# Reshaping a nanobody against a Marinobacterium aldehyde dehydrogenase

The target is an aldehyde dehydrogenase family protein from Marinobacterium, possibly a single domain of it. The site combines helices, strands and loops, with leucines and prolines lying among acidic and polar side chains.

Target sequence: MHTTVTLDIQATAIWEAWNRRGFADRCQLLGPILEQLPAHAEAAATVRLAKQLLQDAAALEPVIALPGPTGESNELYLTGRGVVLVLGNEQSTHSLITCQLLAALACGNAVALHWPEQAEWSSALVDACHQSGVPKGALVLSEATSSKDLLQTPDLRLVISSGTPEHIIALNRTLAAQDGVLIQLVAETDTTNCPQLVSPDFLLRLVTEKTRTINTTAVGGNATLLELGSSAV

Starting nanobody (VHH) sequence: DVQLVESGGGLVQAGGSLRLSCAASGFTYPSLLDYWGRQAPGKGREWVSGIGFDGSTKAYAKSVKGRFTISRDNAKNTLYLQMNNLKPEDTALYYCARVTYRGVRKEYWGQGTQVTVSS

Predicted structure:
Amino acid sequence: MHTTVTLDIQATAIWEAWNRRGFADRCQLLGPILEQLPAHAEAAATVRLAKQLLQDAAALEPVIALPGPTGESNELYLTGRGVVLVLGNEQSTHSLITCQLLAALACGNAVALHWPEQAEWSSALVDACHQSGVPKGALVLSEATSSKDLLQTPDLRLVISSGTPEHIIALNRTLAAQDGVLIQLVAETDTTNCPQLVSPDFLLRLVTEKTRTINTTAVGGNATLLELGSSAV
Amino acid sequence: DVQLVESGGGLVQAGGSLRLSCAASGFTYPSLLDYWGRQAPGKGREWVSGIGFDGSTKAYAKSVKGRFTISRDNAKNTLYLQMNNLKPEDTALYYCARVTYRGVRKEYWGQGTQVTVSS
């Protein structure tokens, strides 16, 4: 008997609401979790790393102006990718999993955590996130018996994992062979130094870019924006 | 020791074409946006075109849309602006800029390359 994560995390409205809160608001909500992490040997280092990741994520919120026609504001902004799976294994550390999970949430993703080797610790982490206000549909602890079933999750956009190079190569092949939307892999093969986690690019792998156009003509942007929203179908 | 160095400017007749290049060096943080701007004599700076961090977003000022094309070669760390059907009003100092990010957003500018379009 097994359970999949798909039923709990497929609520598109919950993911979109979490994503729309913005980076700064999500990071403010996630920050207090650092005082309530489940016990582990390297908790002080985890707090330092996670605090830095949250600060960096919060600073991703400002939009970037783009050129456009007179009377319009064109903006580049960053959003979450959608549904993210964080996979733990025997080589994963509490520090690594905590940082990967919190970074993915801060970036506006809905997250499923699968780490059966540390089930009780993982449950405590997920509970701490929910107690801090992370919606139940934005973070789910997997009850699946194997990670293979989770790779079939509809709307999965990103897998964050760790393991030997051989494990990561095999996982990447499995993801590439699946029908449907391309699923990205962010992986650590050196769980001691975590070169991916500390890379300047790490958070950018957890987001995608989007554009929007806001009409700013003569009656003020607020009135014009409301008119555009009223006539949308 | 970060640098942005423009090249490819010059004198061209109306209707002609030029390709500007911007060589980037010394950057250790990812780029959120690369863009071209220009400044004509007696006028303020004007946005011309921008390209997002993964290259999927490209944007153009109304005055150049359809005539100018922005692109980037990540292997060469070089930003390009292909300018076709040039007009006298395109005469300006063209500069590239990069917005980088890690914890703090920072903007870097090149010195510019002159484009002069004669009638």
């Amino acid at each position: 008997m097994h359970t999949t994560v798909t039923l709990d995390i497929q609520a598109t409205a919950i993911w979109e609401a979490w994503n729309r809160r913005g980076f700064a608001d999500r990071c403010q909500l996630l920050g207090p979790i650092l005082e309530q992490l489940p016990a582990h040997a390297e908790a002080a280092a985890t707090v330092r790393l996670a605090k830095q990741l949250l600060q960096d994520a919060a600073a991703l919120e400002p939009v970037i102006a783009l050129p456009g026609p007179t009377g319009e504001s064109n903006e580049l902004y960053l959003t979450g990718r959608g549904v993210v799976l964080v996979l733990g294994n025997e080589q994963s550390t509490h520090s690594l999993i905590t940082c990967q999970l919190l970074a993915a949430l801060a970036c506006g993703n809905a997250v499923a955590l699968h780490w059966p080797e540390q089930a009780e610790w993982s449950s405590a982490l997920v509970d701490a996130c929910h107690q801090s206000g992370v919606p139940k549909g934005a973070l789910v602890l997997s009850e699946a018996t194997s990670s293979k079933d989770l790779l079939q999750t509809p709307d999965l956009r990103l897998v964050i994992s760790s393991g030997t190079p051989e494990h990561i190569i095999a996982l990447n092949r499995t993801l590439a062979a699946q029908d449907g939307v391309l699923i990205q892999l962010v992986a650590e093969t050196d769980t001691t130094n975590c070169p991916q986690l500390v890379s300047p690019d790490f958070l950018l792998r957890l987001v995608t870019e989007k554009t929007r156009t806001i009409n700013t003509t003569a009656v003020g942007g607020n009135a014009t924006l409301l008119e555009l929203g009223s006539s949308a179908v | 020791d970060v640098q942005l160095v423009e090249s490819g400017g010059g004198l061209v007749q109306a209707g002609g074409s030029l390709r500007l290049s911007c060589a980037a060096s010394g950057f250790t943080y990812p780029s959120l946006l690369d863009y071209w701007g220009r400044q004509a004599p007696g006028k303020g700076r004007e946005w011309v075109s921008g390209i997002g961090f993964d290259g999927s977003t490209k944007a153009y000022a109304k005055s150049v849309k359809g005539r100018f094309t922005i692109s980037r070669d990540n292997a060469k760390n070089t930003l390009y602006l292909q300018m076709n059907n040039l007009k006298p009003e395109d005469t300006a100092l063209y500069y590239c800029a990069r917005v980088t990010y890690r914890g703090v957003r920072k903007e870097y500018w090149g010195q510019g390359t002159q484009v002069t379009v004669s009638s």

All structures and effects on binding here come from a computational model, not from measurement. Numbering runs sequentially along each chain, and residues belong to the nanobody unless marked as the target's. Each mutant is built on and compared with the current lead, initially the starting design.

## P30A/G52D

P30 in CDR1 rests against target P200, D201 and L204, while G52 in CDR2 grazes target L76 and E209. What do alanine and aspartate do here?

Predicted affinity is far lower, and the model cannot place the nanobody reliably. Losing the proline ring or bringing an acid near target E209 could each be responsible.

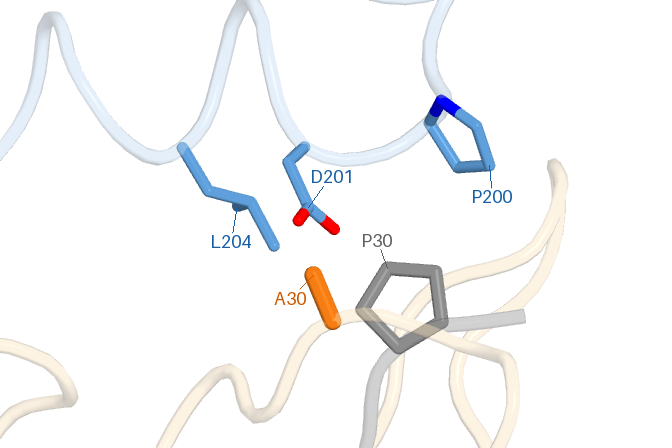
P30A beside target P200, D201 and L204, with the old side chain gray, the new one orange and target residues blue. Each close-up shows one of several predicted models, with close polar atoms joined by dashes; the discussion ignores those that don't recur across predictions.

## G52D/Y101R

Y101 in CDR3 lies against target D56, A59 and L60 and hydrogen-bonds to the target D56 backbone. What if it becomes arginine, alongside G52D near target E209?

The mutant is much less likely to bind, by the model, and its placement is uncertain. The recurring aspartate is a suspect, though losing the aromatic ring may also matter.

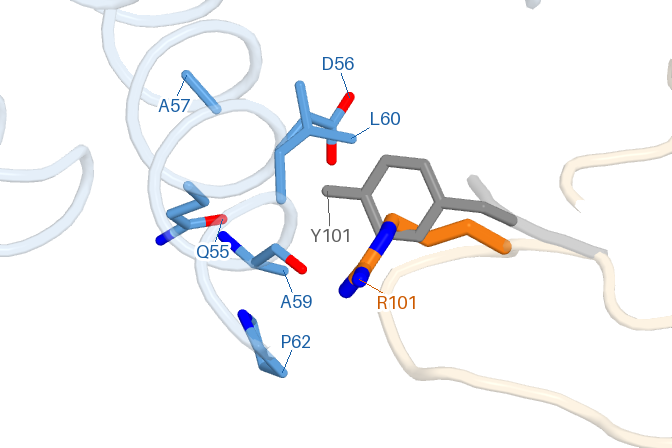
Y101R overlaid on the earlier pose, near target D56, A59 and L60.

## R102G/R105K

In CDR3, R102 contacts target P200, and R105 brushes target P62, V63 and I64. How do glycine and lysine compare?

The modelled interaction gets weaker, with no dependable binding geometry. Glycine may loosen the loop, and lysine offers fewer hydrogen-bonding options than arginine.

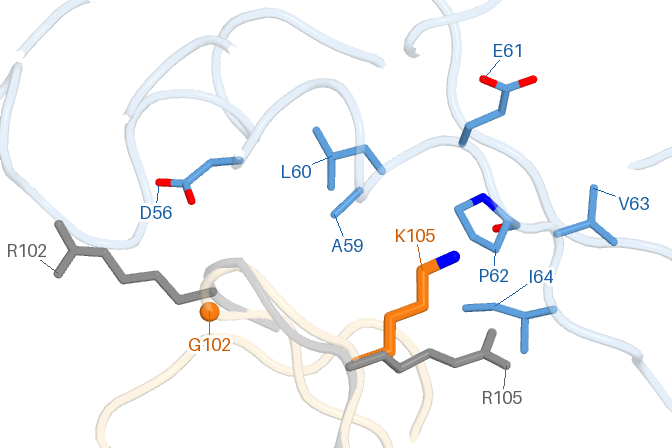
R102G/R105K overlaid on the earlier pose, near target D56, P62, V63 and I64.

## T28E/G103Y

T28 in CDR1 skims target P200, and G103 in CDR3 skims target D56 and A59. What comes of adding an acid and an aromatic ring?

Predicted affinity is about the same, so the current lead stays. E28 remains peripheral, Y103 only grazes target Q52 and Q55, and L32 leaves target L204. The added bulk apparently finds little to grip.

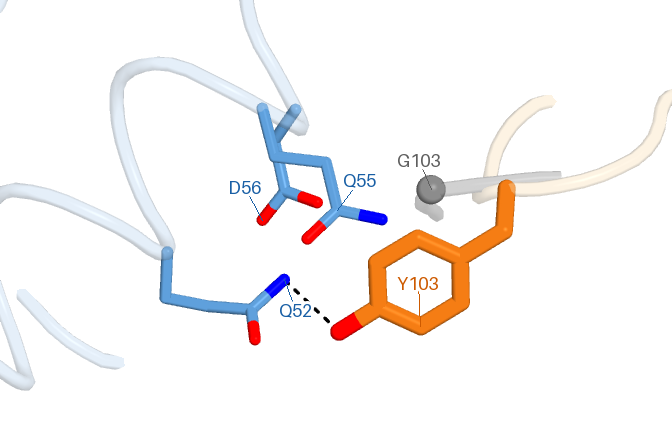
G103Y near target Q52, Q55 and D56.

## P30Y/L32M

P30 sits on target P200, D201 and L204, and its CDR1 neighbor L32 on target I64 and L204. How do tyrosine and methionine fare?

They are predicted to diminish binding sharply, and no reliable complex emerges. This patch may need the compact shapes of proline and leucine.

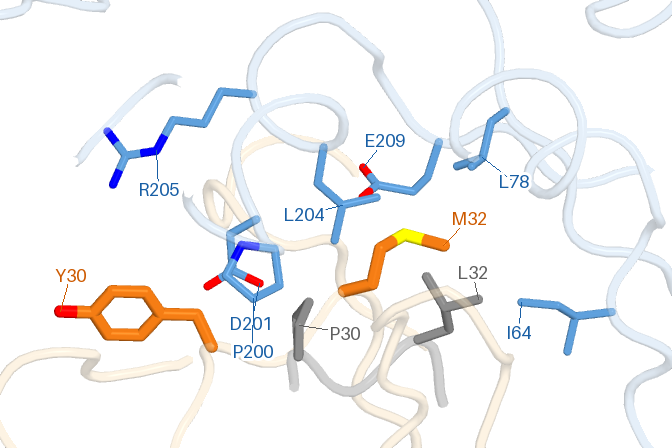
P30Y/L32M near target I64, P200, D201 and L204.

## D54N/A59V

In CDR2, D54 presses against the like-charged target E209, while A59 contacts target L66 and P67. What follows from a neutral amide and a branched side chain?

Predicted binding is essentially unchanged, and neither substitution is kept. N54 sheds the charge but hardly reaches target E209, V59 retains only target L66, and T57 loses target T211. Lost packing may offset the relief from repulsion.

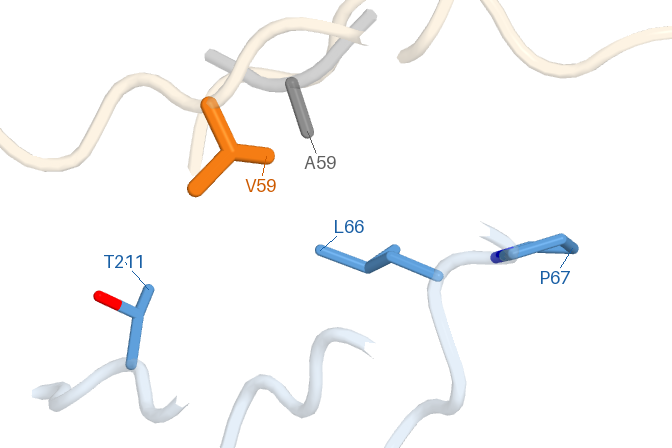
A59V near target L66, P67 and T211.

## D54S/G103S

D54 still faces target E209, and G103 lightly touches target D56 and A59. What does serine do at both positions?

The mutant is predicted to bind more tightly and becomes the current lead. S54 hydrogen-bonds to target E209 through both side chain and backbone, and S103 bonds to target Q52 and D56. R102 gains contact with target D56, although Y101 loses its hydrogen bond there and T57 leaves target T211. Small hydroxyl donors seem to suit these acids, but neither serine can be credited alone.

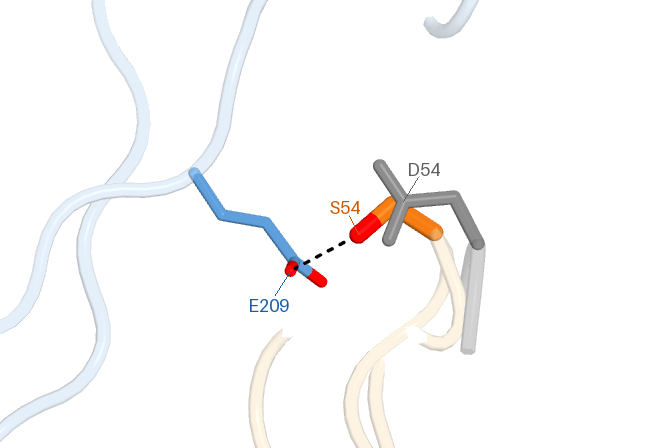
D54S beside target E209.

## F53N/K106R

F53 in CDR2 nestles against target L78, L204 and E209, while K106 in CDR3 has no consistent partner. What happens with asparagine and arginine?

Predicted affinity is lower, so the current lead stands. N53 keeps target L204 and the backbone hydrogen bond to target E209 but loses target L78. The nanobody shifts: Y35 and framework W47 gain contacts around target P67, while T57 leaves target L76 and R102 leaves target D56. The ring may help orient this version of the binder.

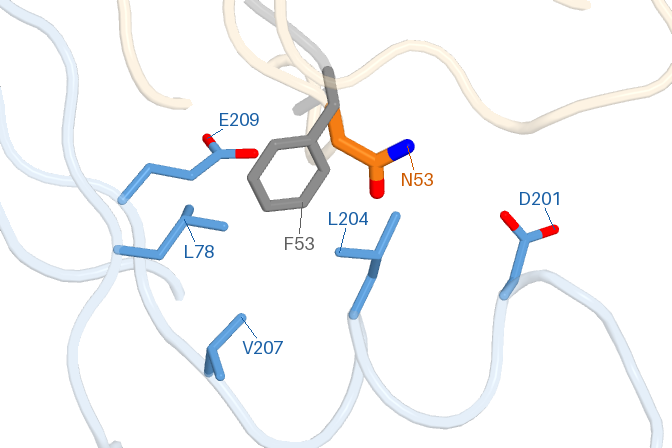
F53N near target L78, L204 and E209.

## Y35N/G50S

Y35 in CDR1 makes no lasting target contact, and G50 in CDR2 just reaches target P67. How do two small polar residues perform?

The mutant is predicted to bind more weakly. N35 grazes target L228 and S50 grazes target L66, faint contacts that do not explain the decline.

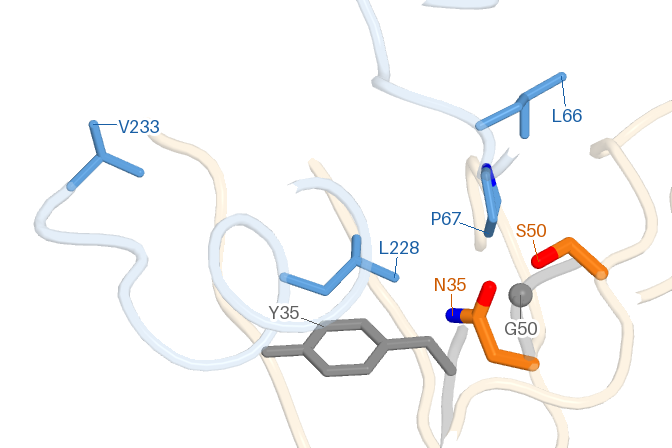
Y35N/G50S near target L66, P67 and L228.

## L32E/G52N

L32 leans on target I64 and L204, and G52 lies near target L76 and E209. What is the effect of glutamate and asparagine?

The modelled interaction gets much weaker, leaving no trustworthy pose. A charge is probably costly on this hydrophobic patch, and position 52 may lack room even for a neutral side chain.

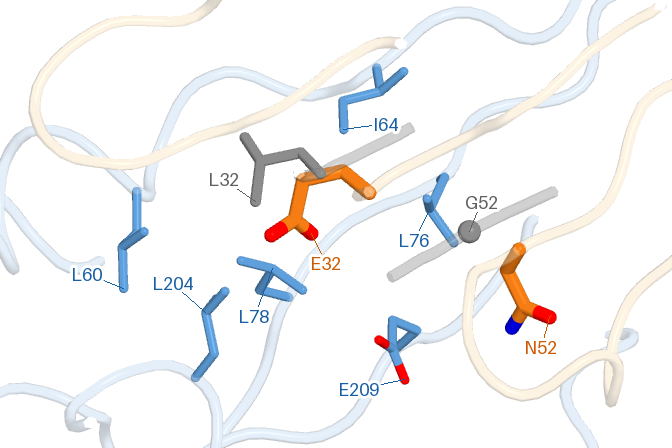
L32E/G52N near target I64, L76, L204 and E209.

## L33V/E107M

L33 in CDR1 contacts target I64 and L66, while E107 in CDR3 has no regular target partner. What if they become valine and methionine?

The pair is predicted to boost binding and joins the serines in the current lead. V33 contacts target I64 and L76, while Y35 and Y101 gain hydrogen bonds to the backbones of target A65 and P200, respectively. The shorter valine may let the loops settle, or removing an acid may favor this acidic site.

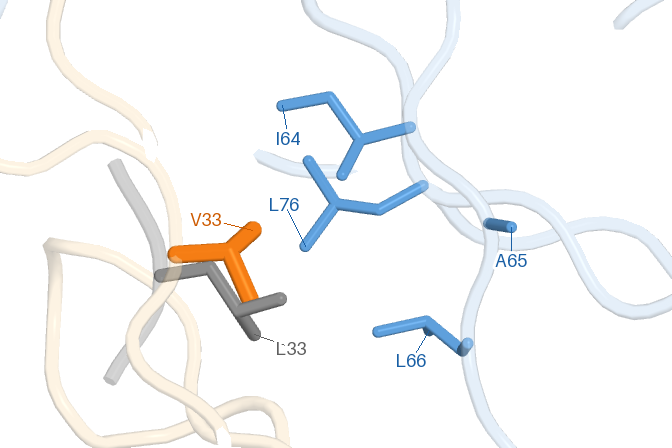
L33V near target I64, A65, L66 and L76.

## P30Y/Y101R

P30 now rests on target P200 and L204, and Y101 on target D56, L60 and L204. How does the site respond to tyrosine and arginine?

Predicted affinity is far lower, and the mutant is set aside. R101 forms a salt bridge with target D56, but Y30 lies against target D201 instead, and both positions lose target L204. V104 also replaces R105 against target P62. The charge pair apparently cannot compensate for lost hydrophobic packing.

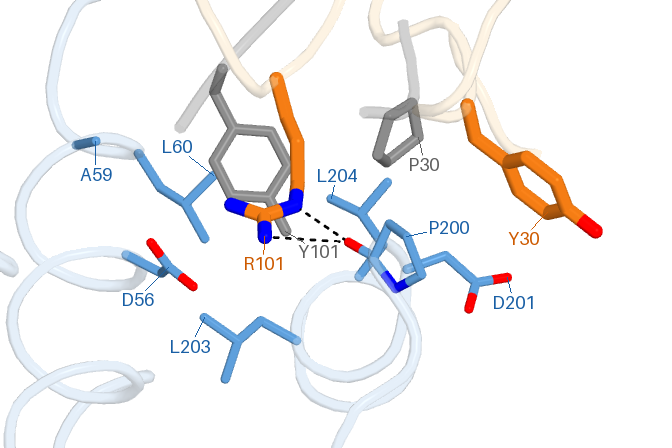
P30Y/Y101R near target D56, L60, P200, D201 and L204.

## Y35W/G52N

Y35 now hydrogen-bonds to the target A65 backbone and contacts target P67, while G52 still skims target L76 and E209. What do tryptophan and asparagine bring?

By the model, this mutant is far less likely to bind, and its position is unresolved. Tryptophan lacks the bonding hydroxyl, and asparagine may again crowd position 52.

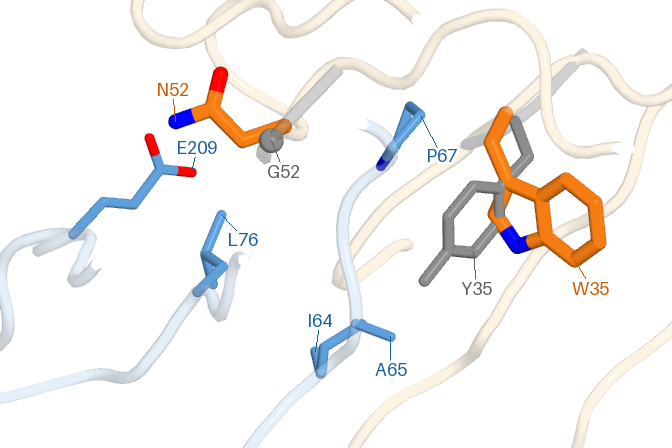
Y35W/G52N overlaid on the earlier pose, near target A65, P67, L76 and E209.

## F53N/K106R with V33 and M107 present

F53 still contacts target L78, L204 and E209, and K106 still lacks a consistent partner. How does this pair of substitutions behave on the current lead?

Predicted affinity is higher, and both are kept. N53 retains just the backbone hydrogen bond to target E209, and R106 makes no lasting contact. Y101 moves its hydrogen bond from the backbone of target P200 to that of target D56, and W47 leaves target P67. These contacts do not readily explain the gain, but the reversal suggests that the pair's effect depends on L33V/E107M.

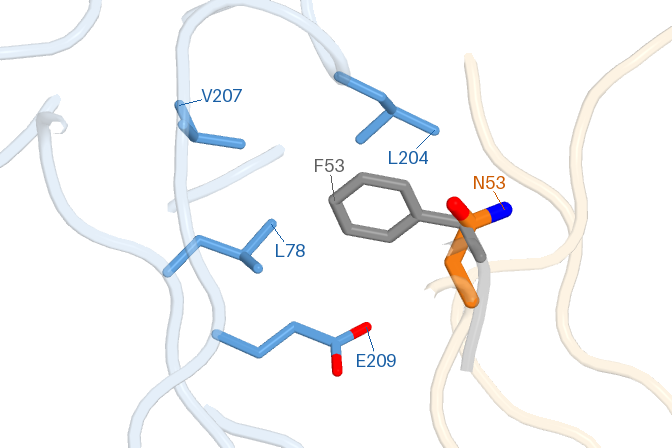
F53N near target L78, L204, V207 and E209.

## L33V/F53N/D54S/G103S/K106R/E107M together

The best design carries these substitutions. It has a confidently modelled interface and is predicted to bind far more tightly than the start.

Final sequence: DVQLVESGGGLVQAGGSLRLSCAASGFTYPSLVDYWGRQAPGKGREWVSGIGNSGSTKAYAKSVKGRFTISRDNAKNTLYLQMNNLKPEDTALYYCARVTYRSVRRMYWGQGTQVTVSS

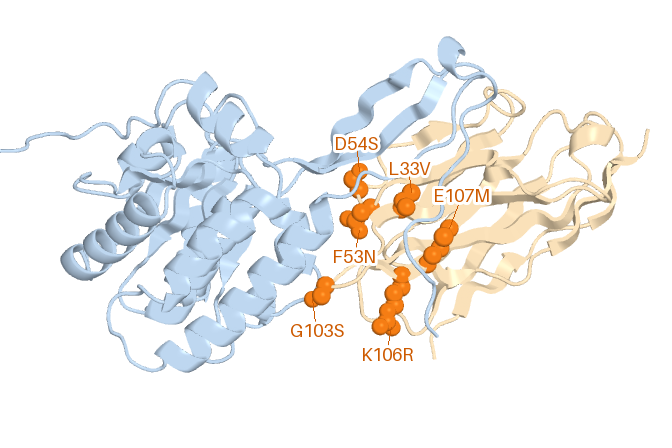
The whole final complex, with the target pale blue, the nanobody pale orange and changed side chains as orange spheres.

What does this target want from a binder?

The predictions favor compact nonpolar side chains in CDR1, where P30, L32 and V33 cover target P200, L204 and I64. They also favor tyrosine at position 101 against target L60 and L204, and at position 35 to bond to the target A65 backbone.

Around the acids, they favor hydrogen-bond donors: S54, T57 and the N53 backbone engage target E209, while S103 and a salt bridge from R102 hold target D56. R105 bonds to the backbone of target A59, L60 and P62.

They argue against replacing G52 or P30, altering L32, or putting arginine at position 101, although each warning rests on paired substitutions. Whether position 53 is better as phenylalanine or asparagine appears to depend on the rest of the binder.